Student: The target is an AsnC/Lrp ligand binding domain-containing transcription regulator from Nitrososphaerota.

Target sequence: MENLFSTAFVLIMCKQDSATDVTNQLDDIDTVKEITTVDGPWRMIVKLESSNLDHIRDAIRYKLRRISGIETTLTLVKYMQ

Starting antibody Fv, with VH and VL each numbered sequentially: VH: EVQLVESGAEVKKPGSSVKVSCKASGYTFRFHIMHWVRQAPGQGLEWMGGIAPLVGLAYYAQKFQGRVTITADESTSTAYMELSSLRSEDTAVYYCAREASKYLGLLDVWGQGTTVTVSS VL: QSALTQPASVSGSLGQSVTISCTGTSSDVKGLDDASWYQQHPGKAPNLMIYEDKRASGVSNRFSGSKSGNTASLTISGLQAEDEADYYCSSLQSKVQVVFGGGTKLTVL

The two are predicted to dock like this:
Amino acid sequence: MENLFSTAFVLIMCKQDSATDVTNQLDDIDTVKEITTVDGPWRMIVKLESSNLDHIRDAIRYKLRRISGIETTLTLVKYMQ
Amino acid sequence: EVQLVESGAEVKKPGSSVKVSCKASGYTFRFHIMHWVRQAPGQGLEWMGGIAPLVGLAYYAQKFQGRVTITADESTSTAYMELSSLRSEDTAVYYCAREASKYLGLLDVWGQGTTVTVSS
Amino acid sequence: QSALTQPASVSGSLGQSVTISCTGTSSDVKGLDDASWYQQHPGKAPNLMIYEDKRASGVSNRFSGSKSGNTASLTISGLQAEDEADYYCSSLQSKVQVVFGGGTKLTVL
Repeated sequence: MENLFSTAFVLIMCKQDSATDVTNQLDDIDTVKEITTVDGPWRMIVKLESSNLDHIRDAIRYKLRRISGIETTLTLVKYMQ
Repeated sequence: EVQLVESGAEVKKPGSSVKVSCKASGYTFRFHIMHWVRQAPGQGLEWMGGIAPLVGLAYYAQKFQGRVTITADESTSTAYMELSSLRSEDTAVYYCAREASKYLGLLDVWGQGTTVTVSS
Repeated sequence: QSALTQPASVSGSLGQSVTISCTGTSSDVKGLDDASWYQQHPGKAPNLMIYEDKRASGVSNRFSGSKSGNTASLTISGLQAEDEADYYCSSLQSKVQVVFGGGTKLTVL
């Protein structure tokens, strides 16, 4: 069953001196719609959007997770409850 | 060393509530989602829900929606799960489990479990 | 959590190999690339063993994970007595919720 519109935010902490390389790799992911660079321990907030939540999950699992310059992430996905 | 230490065993009457705590140490608490999983005697593992402590966002399995409340206290690095309107089938061991970084839903560290017995 | 199907039990002899399967239903058609495996001894908490094709820290190389189509597999080689336990597969399903298989009891003969 497919949602009409789904959104996730991924908070990303980058390894030292990796932010530019991480941004470039994120730009290649088609479900990534916004990348906001922030100060502090979380270097980036990435917005992913798709009409299909499975596409968001797959983008995180197969593409975002494999970006080598990422130290850690925290993913926020809203469920319809 | 990453550790999750849960509160002690509980014996409860039907219709009451139970609140289990899970104290985390050895990592930055707010950076990891905390999950709750239960296991009735002789049964398998059943996911109940989780919380992202950084933003206080909790989410629940549909089966438990309306009866379970998951909260977190960053100042004490402690997560809580409260289950209300207890019934005999809620007798189970309740586990907290930490989600690994980068791996959605991967539970890399588990608490020792809290036995909750609901008896009439 | 009927979305992941495991055999109820499997058995193998000391020193041999055993494979435990975990199959997604048609509603879980995403290939189980994120499958993970937990070991649980009686009276103990589950312990993460395998995630995808990787071993968790401290896990013996006798344990390995693989997948083919909608089926993930845990293979335990060189069976030892302490491998006798319950094994659960897990995956993220629709709505990004954690799902466990029903569990498989491994008996070491």

All structures and changes in binding described here are predicted rather than measured.

Is VL D34L tolerated without loss of affinity?

Tutor: No, predicted affinity is lost. VL D34, in CDR-L1, lies against target R61 and forms a salt bridge with it. Leucine is similar in size but uncharged, so losing that pairing is the likely cost, although the variant has no reliable pose to inspect.

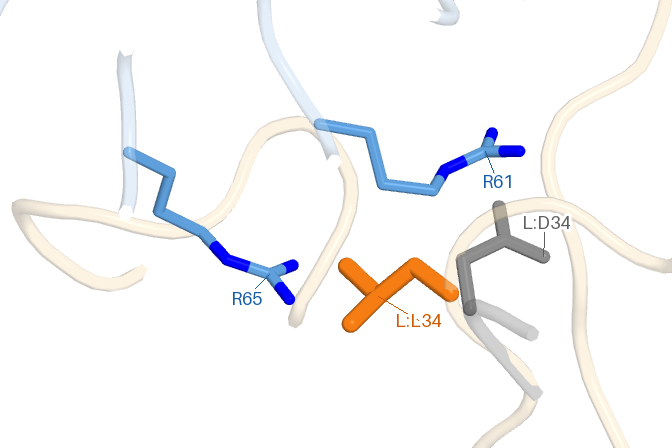
VL D34L laid onto the earlier design's pose, with the old side chain gray, the new one orange, and target R61 and R65 blue. Dashes in these pictures mark polar contacts in a single prediction; some don't hold up in repeat predictions, and the text doesn't count them.

Student: Assess whether VH Y59V damages binding to the target.

Tutor: It does; modelled binding suffers. VH Y59, in CDR-H2, rests against target Y79. The variant's placement is uncertain, but valine is probably too short to replace this contact between aromatic residues.

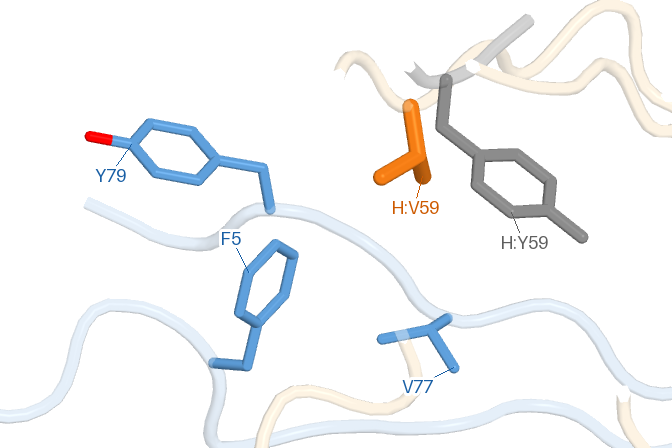
VH Y59V with target F5, V77 and Y79.

Student: Does VH L54Q reduce the binder's affinity?

Tutor: Yes, it is predicted to. VH L54, also in CDR-H2, makes a hydrophobic contact with target L74. A polar amide is presumably a poorer partner for that leucine, though where the glutamine ends up is unclear.

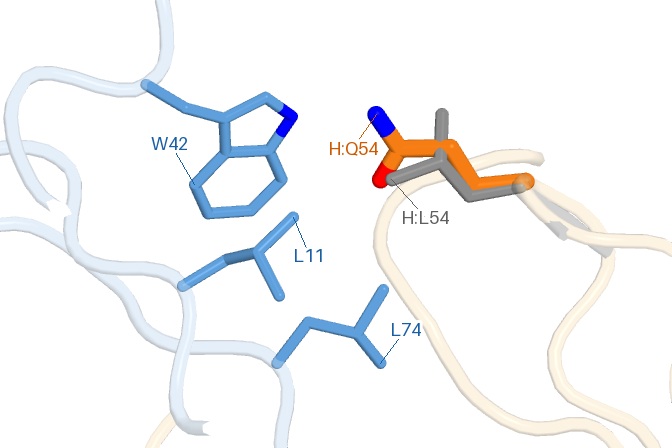
VH L54Q laid onto the earlier design's pose, with target L11, W42 and L74.

Student: Is binding lower or higher after VH I33Y + VH S101T?

Tutor: Lower, as computed, so the start remains the running best. VH I33 in CDR-H1 sits against target L74, while VH S101 in CDR-H3 hydrogen-bonds to target T72 and the backbone of T73. Both replacements add bulk and may crowd this target strand. No dependable pose emerges, and neither mutation can be blamed individually.

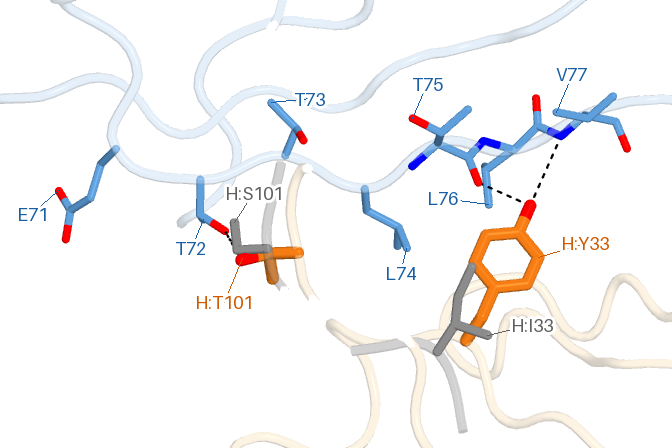
VH I33Y + VH S101T with target residues E71 through V77.

Student: With VH R30T, is binding tightened or loosened?

Tutor: Tightened greatly, by the look of the prediction, and this design becomes the running best. Arginine and threonine at this CDR-H1 position both only graze target L74, so the contacts don't explain the gain. One possibility is that shedding a positive charge helps against a site containing target R57, R61 and R65.

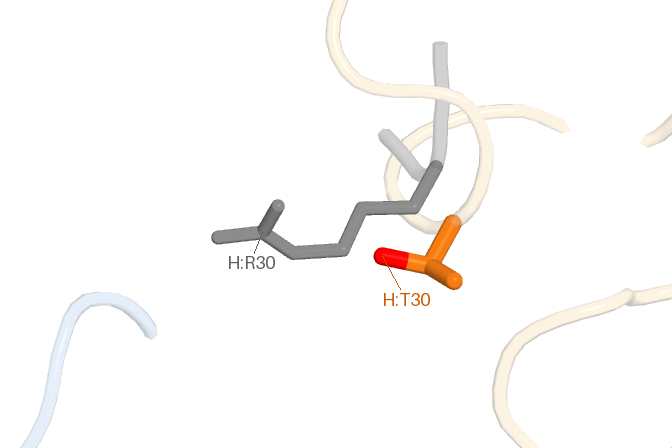
VH R30T, with no target residue close enough to be drawn.

Student: Is the VL E52D variant worse at binding than the running best?

Tutor: Yes, far worse in the prediction. VL E52, in CDR-L2, forms a salt bridge with target R65, and aspartate keeps it. The variant even gains a hydrogen bond from VH S101 to the target T73 backbone and a salt bridge from VL K30 to target D58. The shorter side chain might strain the pairing with target R65, but the contacts alone don't account for the drop.

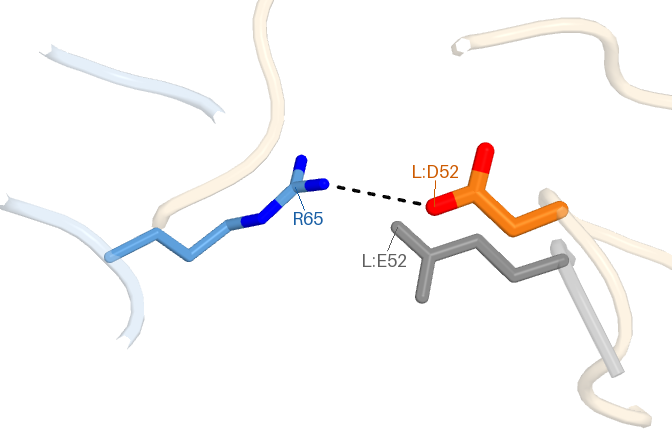
VL E52D with target R65.

Student: Is VH L54H + VL D34W tolerated without loss of affinity?

Tutor: No, computed affinity falls sharply, and the complex cannot be modelled with confidence. Histidine puts a more polar ring where VH L54 meets target L74, and tryptophan replaces the charge facing target R61 with a bulky neutral group. Either or both could be responsible.

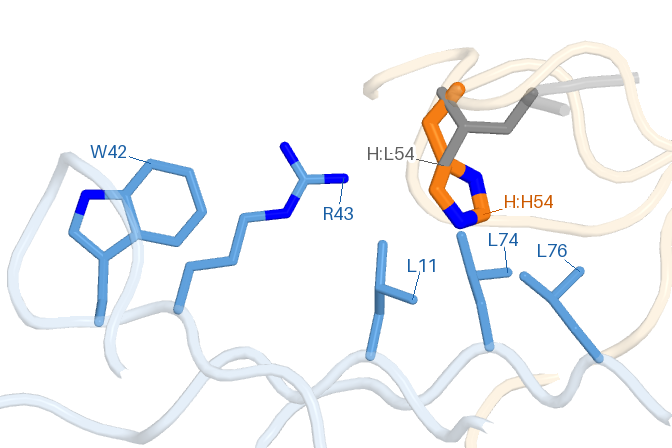
VH L54H with target L11, W42, R43, L74 and L76.

Student: Assess whether VH F31V + VL D34Y damages binding.

Tutor: It does; predicted binding suffers badly. In the running best, VH F31 of CDR-H1 nestles against target M13, P41 and W42. Valine would probably cover less of that hydrophobic patch, and tyrosine cannot keep the salt bridge to target R61. The variant's pose is uncertain, and the two effects can't be separated.

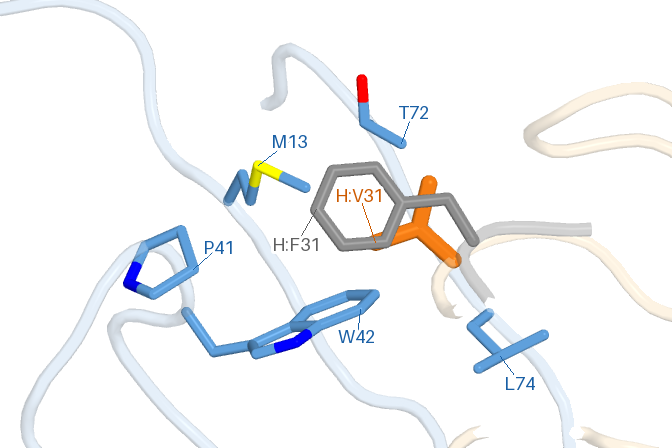
VH F31V with target M13, P41, W42, T72 and L74.

Student: Does VL Q93D reduce affinity for the target?

Tutor: No, it raises the expected affinity, and it joins VH R30T in the running best. This CDR-L3 residue only brushes target R57 before and after, and VL V96 loses its contact with target V77, so direct contacts offer no clear reason. Longer-range attraction between the aspartate and that arginine may contribute.

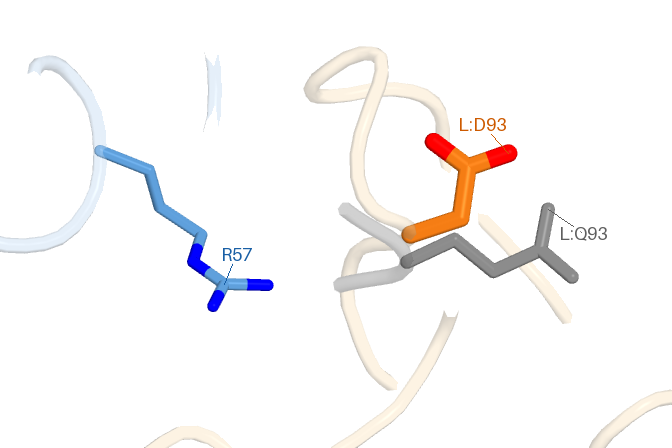
VL Q93D with target R57.

Student: Is binding lower or higher after VH L104P?

Tutor: Much lower, as modelled. Proline still meets target I60 and T75, as leucine does from this CDR-H3 position. Elsewhere, VH K102 stops leaning on target R65, and VL V96 trades target L53 for V77. Proline restricts the backbone and lacks an amide hydrogen, so it may distort the loop and shift its neighbours.

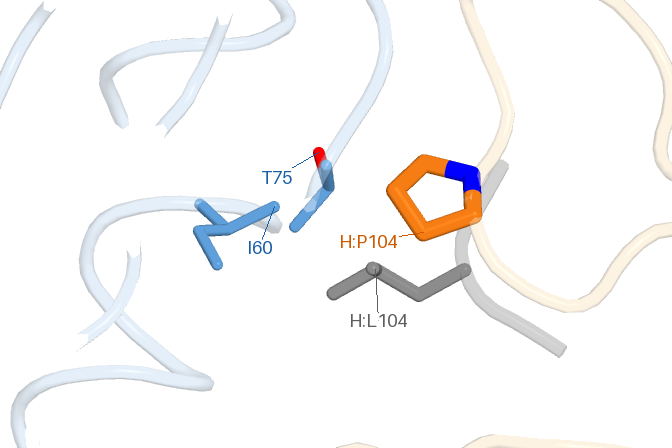
VH L104P with target I60 and T75.

Student: With VH I33L + VH L57I, is binding tightened or loosened?

Tutor: Seemingly neither; predicted binding is about the same, and the pair is not carried forward. Leucine at VH 33 preserves the hydrophobic contact with target L74. VH L57 in CDR-H2 only skims target L76, V77 and K78, and isoleucine there makes no lasting contact, so there is probably little to lose.

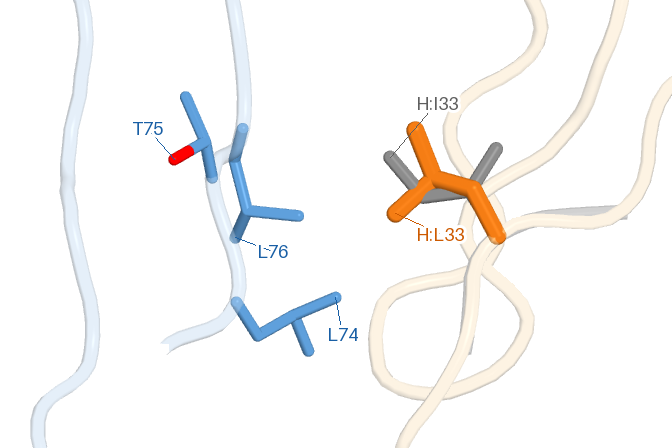
VH I33L with target L74, T75 and L76.

Student: Is the VH I33V variant worse at binding than the running best?

Tutor: No, they're predicted to be comparable, so VH I33 stays. The smaller valine only just reaches target L74 and T75, while VH L57 now settles against target L76, which may compensate. VH 33 seems to accept several modest aliphatic side chains.

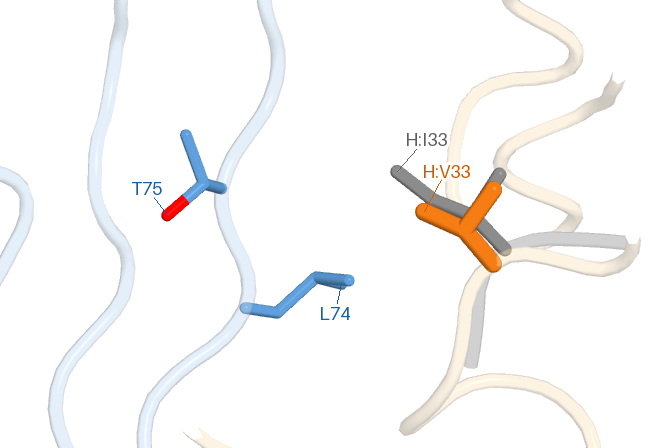
VH I33V with target L74 and T75.

Student: Is VH S101I + VH Y103R tolerated without loss of affinity?

Tutor: No, a large loss is predicted, with no trustworthy pose. In CDR-H3, VH S101 hydrogen-bonds to target T72 and VH Y103 lies against target R65. Isoleucine removes the serine hydroxyl, and arginine would bring like charges together. Both are plausible costs, but this design isolates neither.

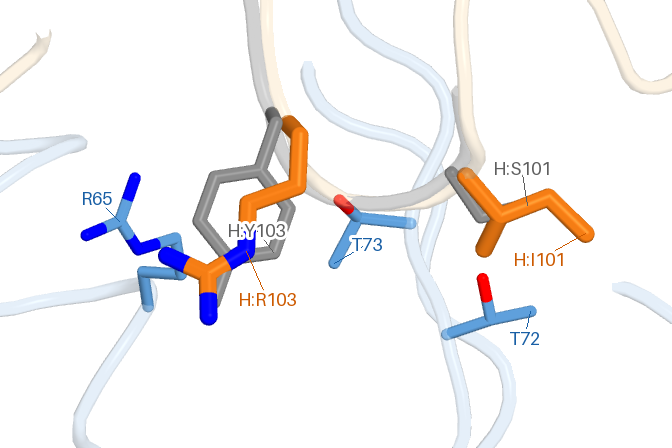
VH S101I + VH Y103R laid onto the earlier design's pose, with target R65, T72 and T73.

Student: Assess whether VH L54Q + VH L104Y damages binding.

Tutor: It does; computed binding suffers heavily. Glutamine swaps the contact with target L74 for a hydrogen bond to target W42. Tyrosine keeps target I60 and T75 and adds V77, but VH K102 loses its hydrogen bond to the target I70 backbone. The larger ring may displace CDR-H3, though VH L54Q is already unfavorable alone in the starting design, so the tyrosine's share is unknown. New contacts need not mean a better design.

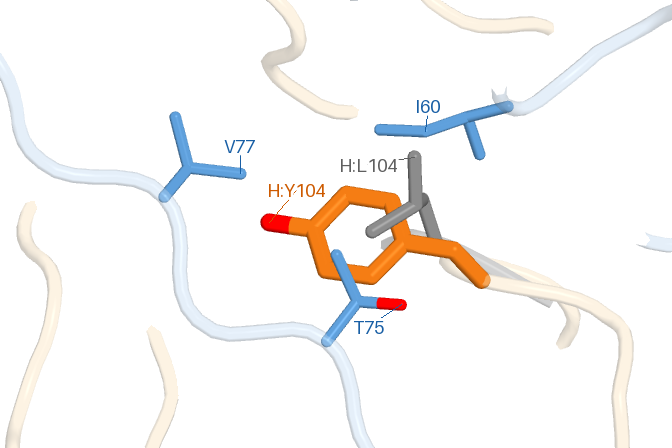
VH L104Y with target I60, T75 and V77.

Student: Does VL S94D reduce the binder's affinity?

Tutor: No, it leaves predicted affinity about as is, and the running best keeps its serine. VL S94, in CDR-L3, lightly touches target L53, D54 and R57, and aspartate lightly touches L53 and D54. Such a loose contact may be why the added charge matters little.

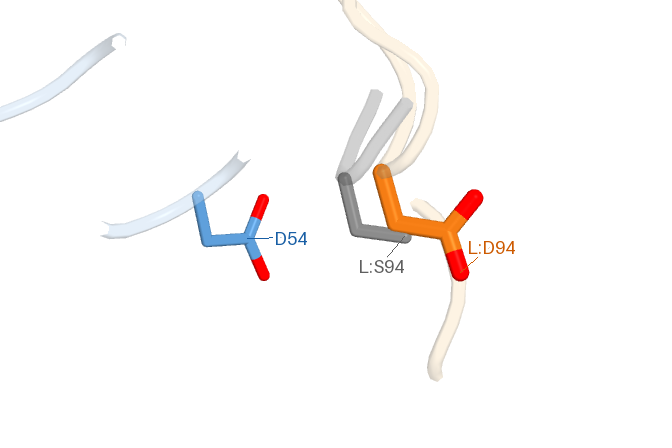
VL S94D with target D54.

Student: Is binding lower or higher after VL G31D + VL V96F?

Tutor: Higher, as predicted, and both mutations are carried forward. VL G31 in CDR-L1 has no stable target contact, whereas aspartate forms a salt bridge with target R61 and a hydrogen bond to target Y62. VL V96 in CDR-L3 rests on target L53 and R57. Phenylalanine keeps those, extends to target I56, I60, V77 and Y79, and hydrogen-bonds through its backbone to that tyrosine. Both charge pairing and fuller hydrophobic packing look helpful, but the credit can't be divided.

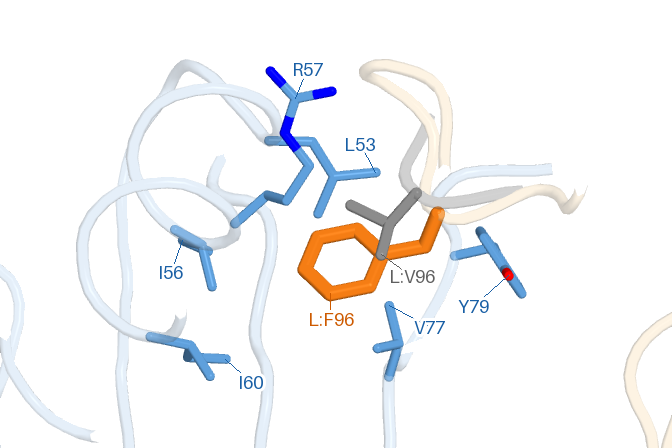
VL V96F with target L53, I56, R57, I60, V77 and Y79.

Student: Which design is best overall?

Tutor: The one carrying VH R30T + VL G31D + VL Q93D + VL V96F. It is predicted to bind far better than the start, and its interface is modelled with confidence.

Its sequence: VH: EVQLVESGAEVKKPGSSVKVSCKASGYTFTFHIMHWVRQAPGQGLEWMGGIAPLVGLAYYAQKFQGRVTITADESTSTAYMELSSLRSEDTAVYYCAREASKYLGLLDVWGQGTTVTVSS VL: QSALTQPASVSGSLGQSVTISCTGTSSDVKDLDDASWYQQHPGKAPNLMIYEDKRASGVSNRFSGSKSGNTASLTISGLQAEDEADYYCSSLDSKFQVVFGGGTKLTVL

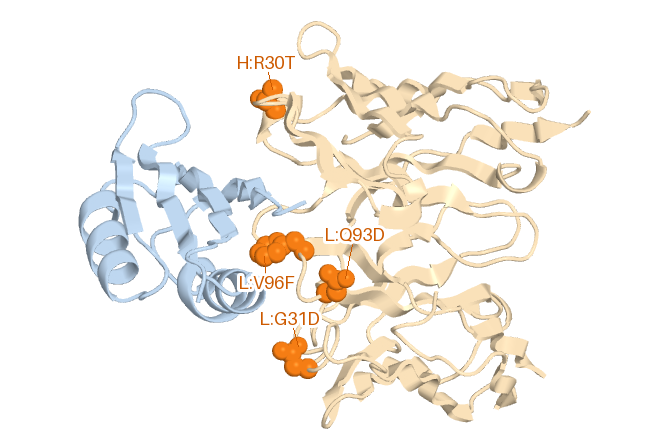
The whole final complex, with the target pale blue, the binder pale orange, and side chains that differ from the start as orange spheres.

Student: What does this target want from a binder?

Tutor: The predictions favor acidic side chains facing the target's arginines: VL D31 and D34 at target R61, VL E52 at target R65, and VL D93 near target R57, which its backbone hydrogen-bonds to in the final design. Charge alone seems insufficient, since glutamate is strongly preferred to aspartate at VL 52, and an acid at VL 94 adds nothing evident. At VH 30, threonine is much preferred to arginine.

They also favor hydrophobic cover for the target's nonpolar patches. The best design places aromatic rings at VH 31 against target M13, P41 and W42, at VH 59 against target V77 and Y79, and at VL 96 between those two residues and the helix bearing target L53, I56 and I60. Aliphatic side chains suit the target strand, with VH L54 and a modest residue at VH 33 on target L74, and VH L104 on target T75 and nearby I60. VH S101 and K102 add hydrogen bonds, and VH Y103 lies against target R65.

The predictions argue against removing the acid at VL 34, making VH 54 polar, shrinking VH 59 or putting proline at VH 104. Less certainly, because the evidence comes from paired mutations, they also discourage shrinking VH 31, adding bulk at VH 33, 101 or 104, and placing a positive charge at VH 103.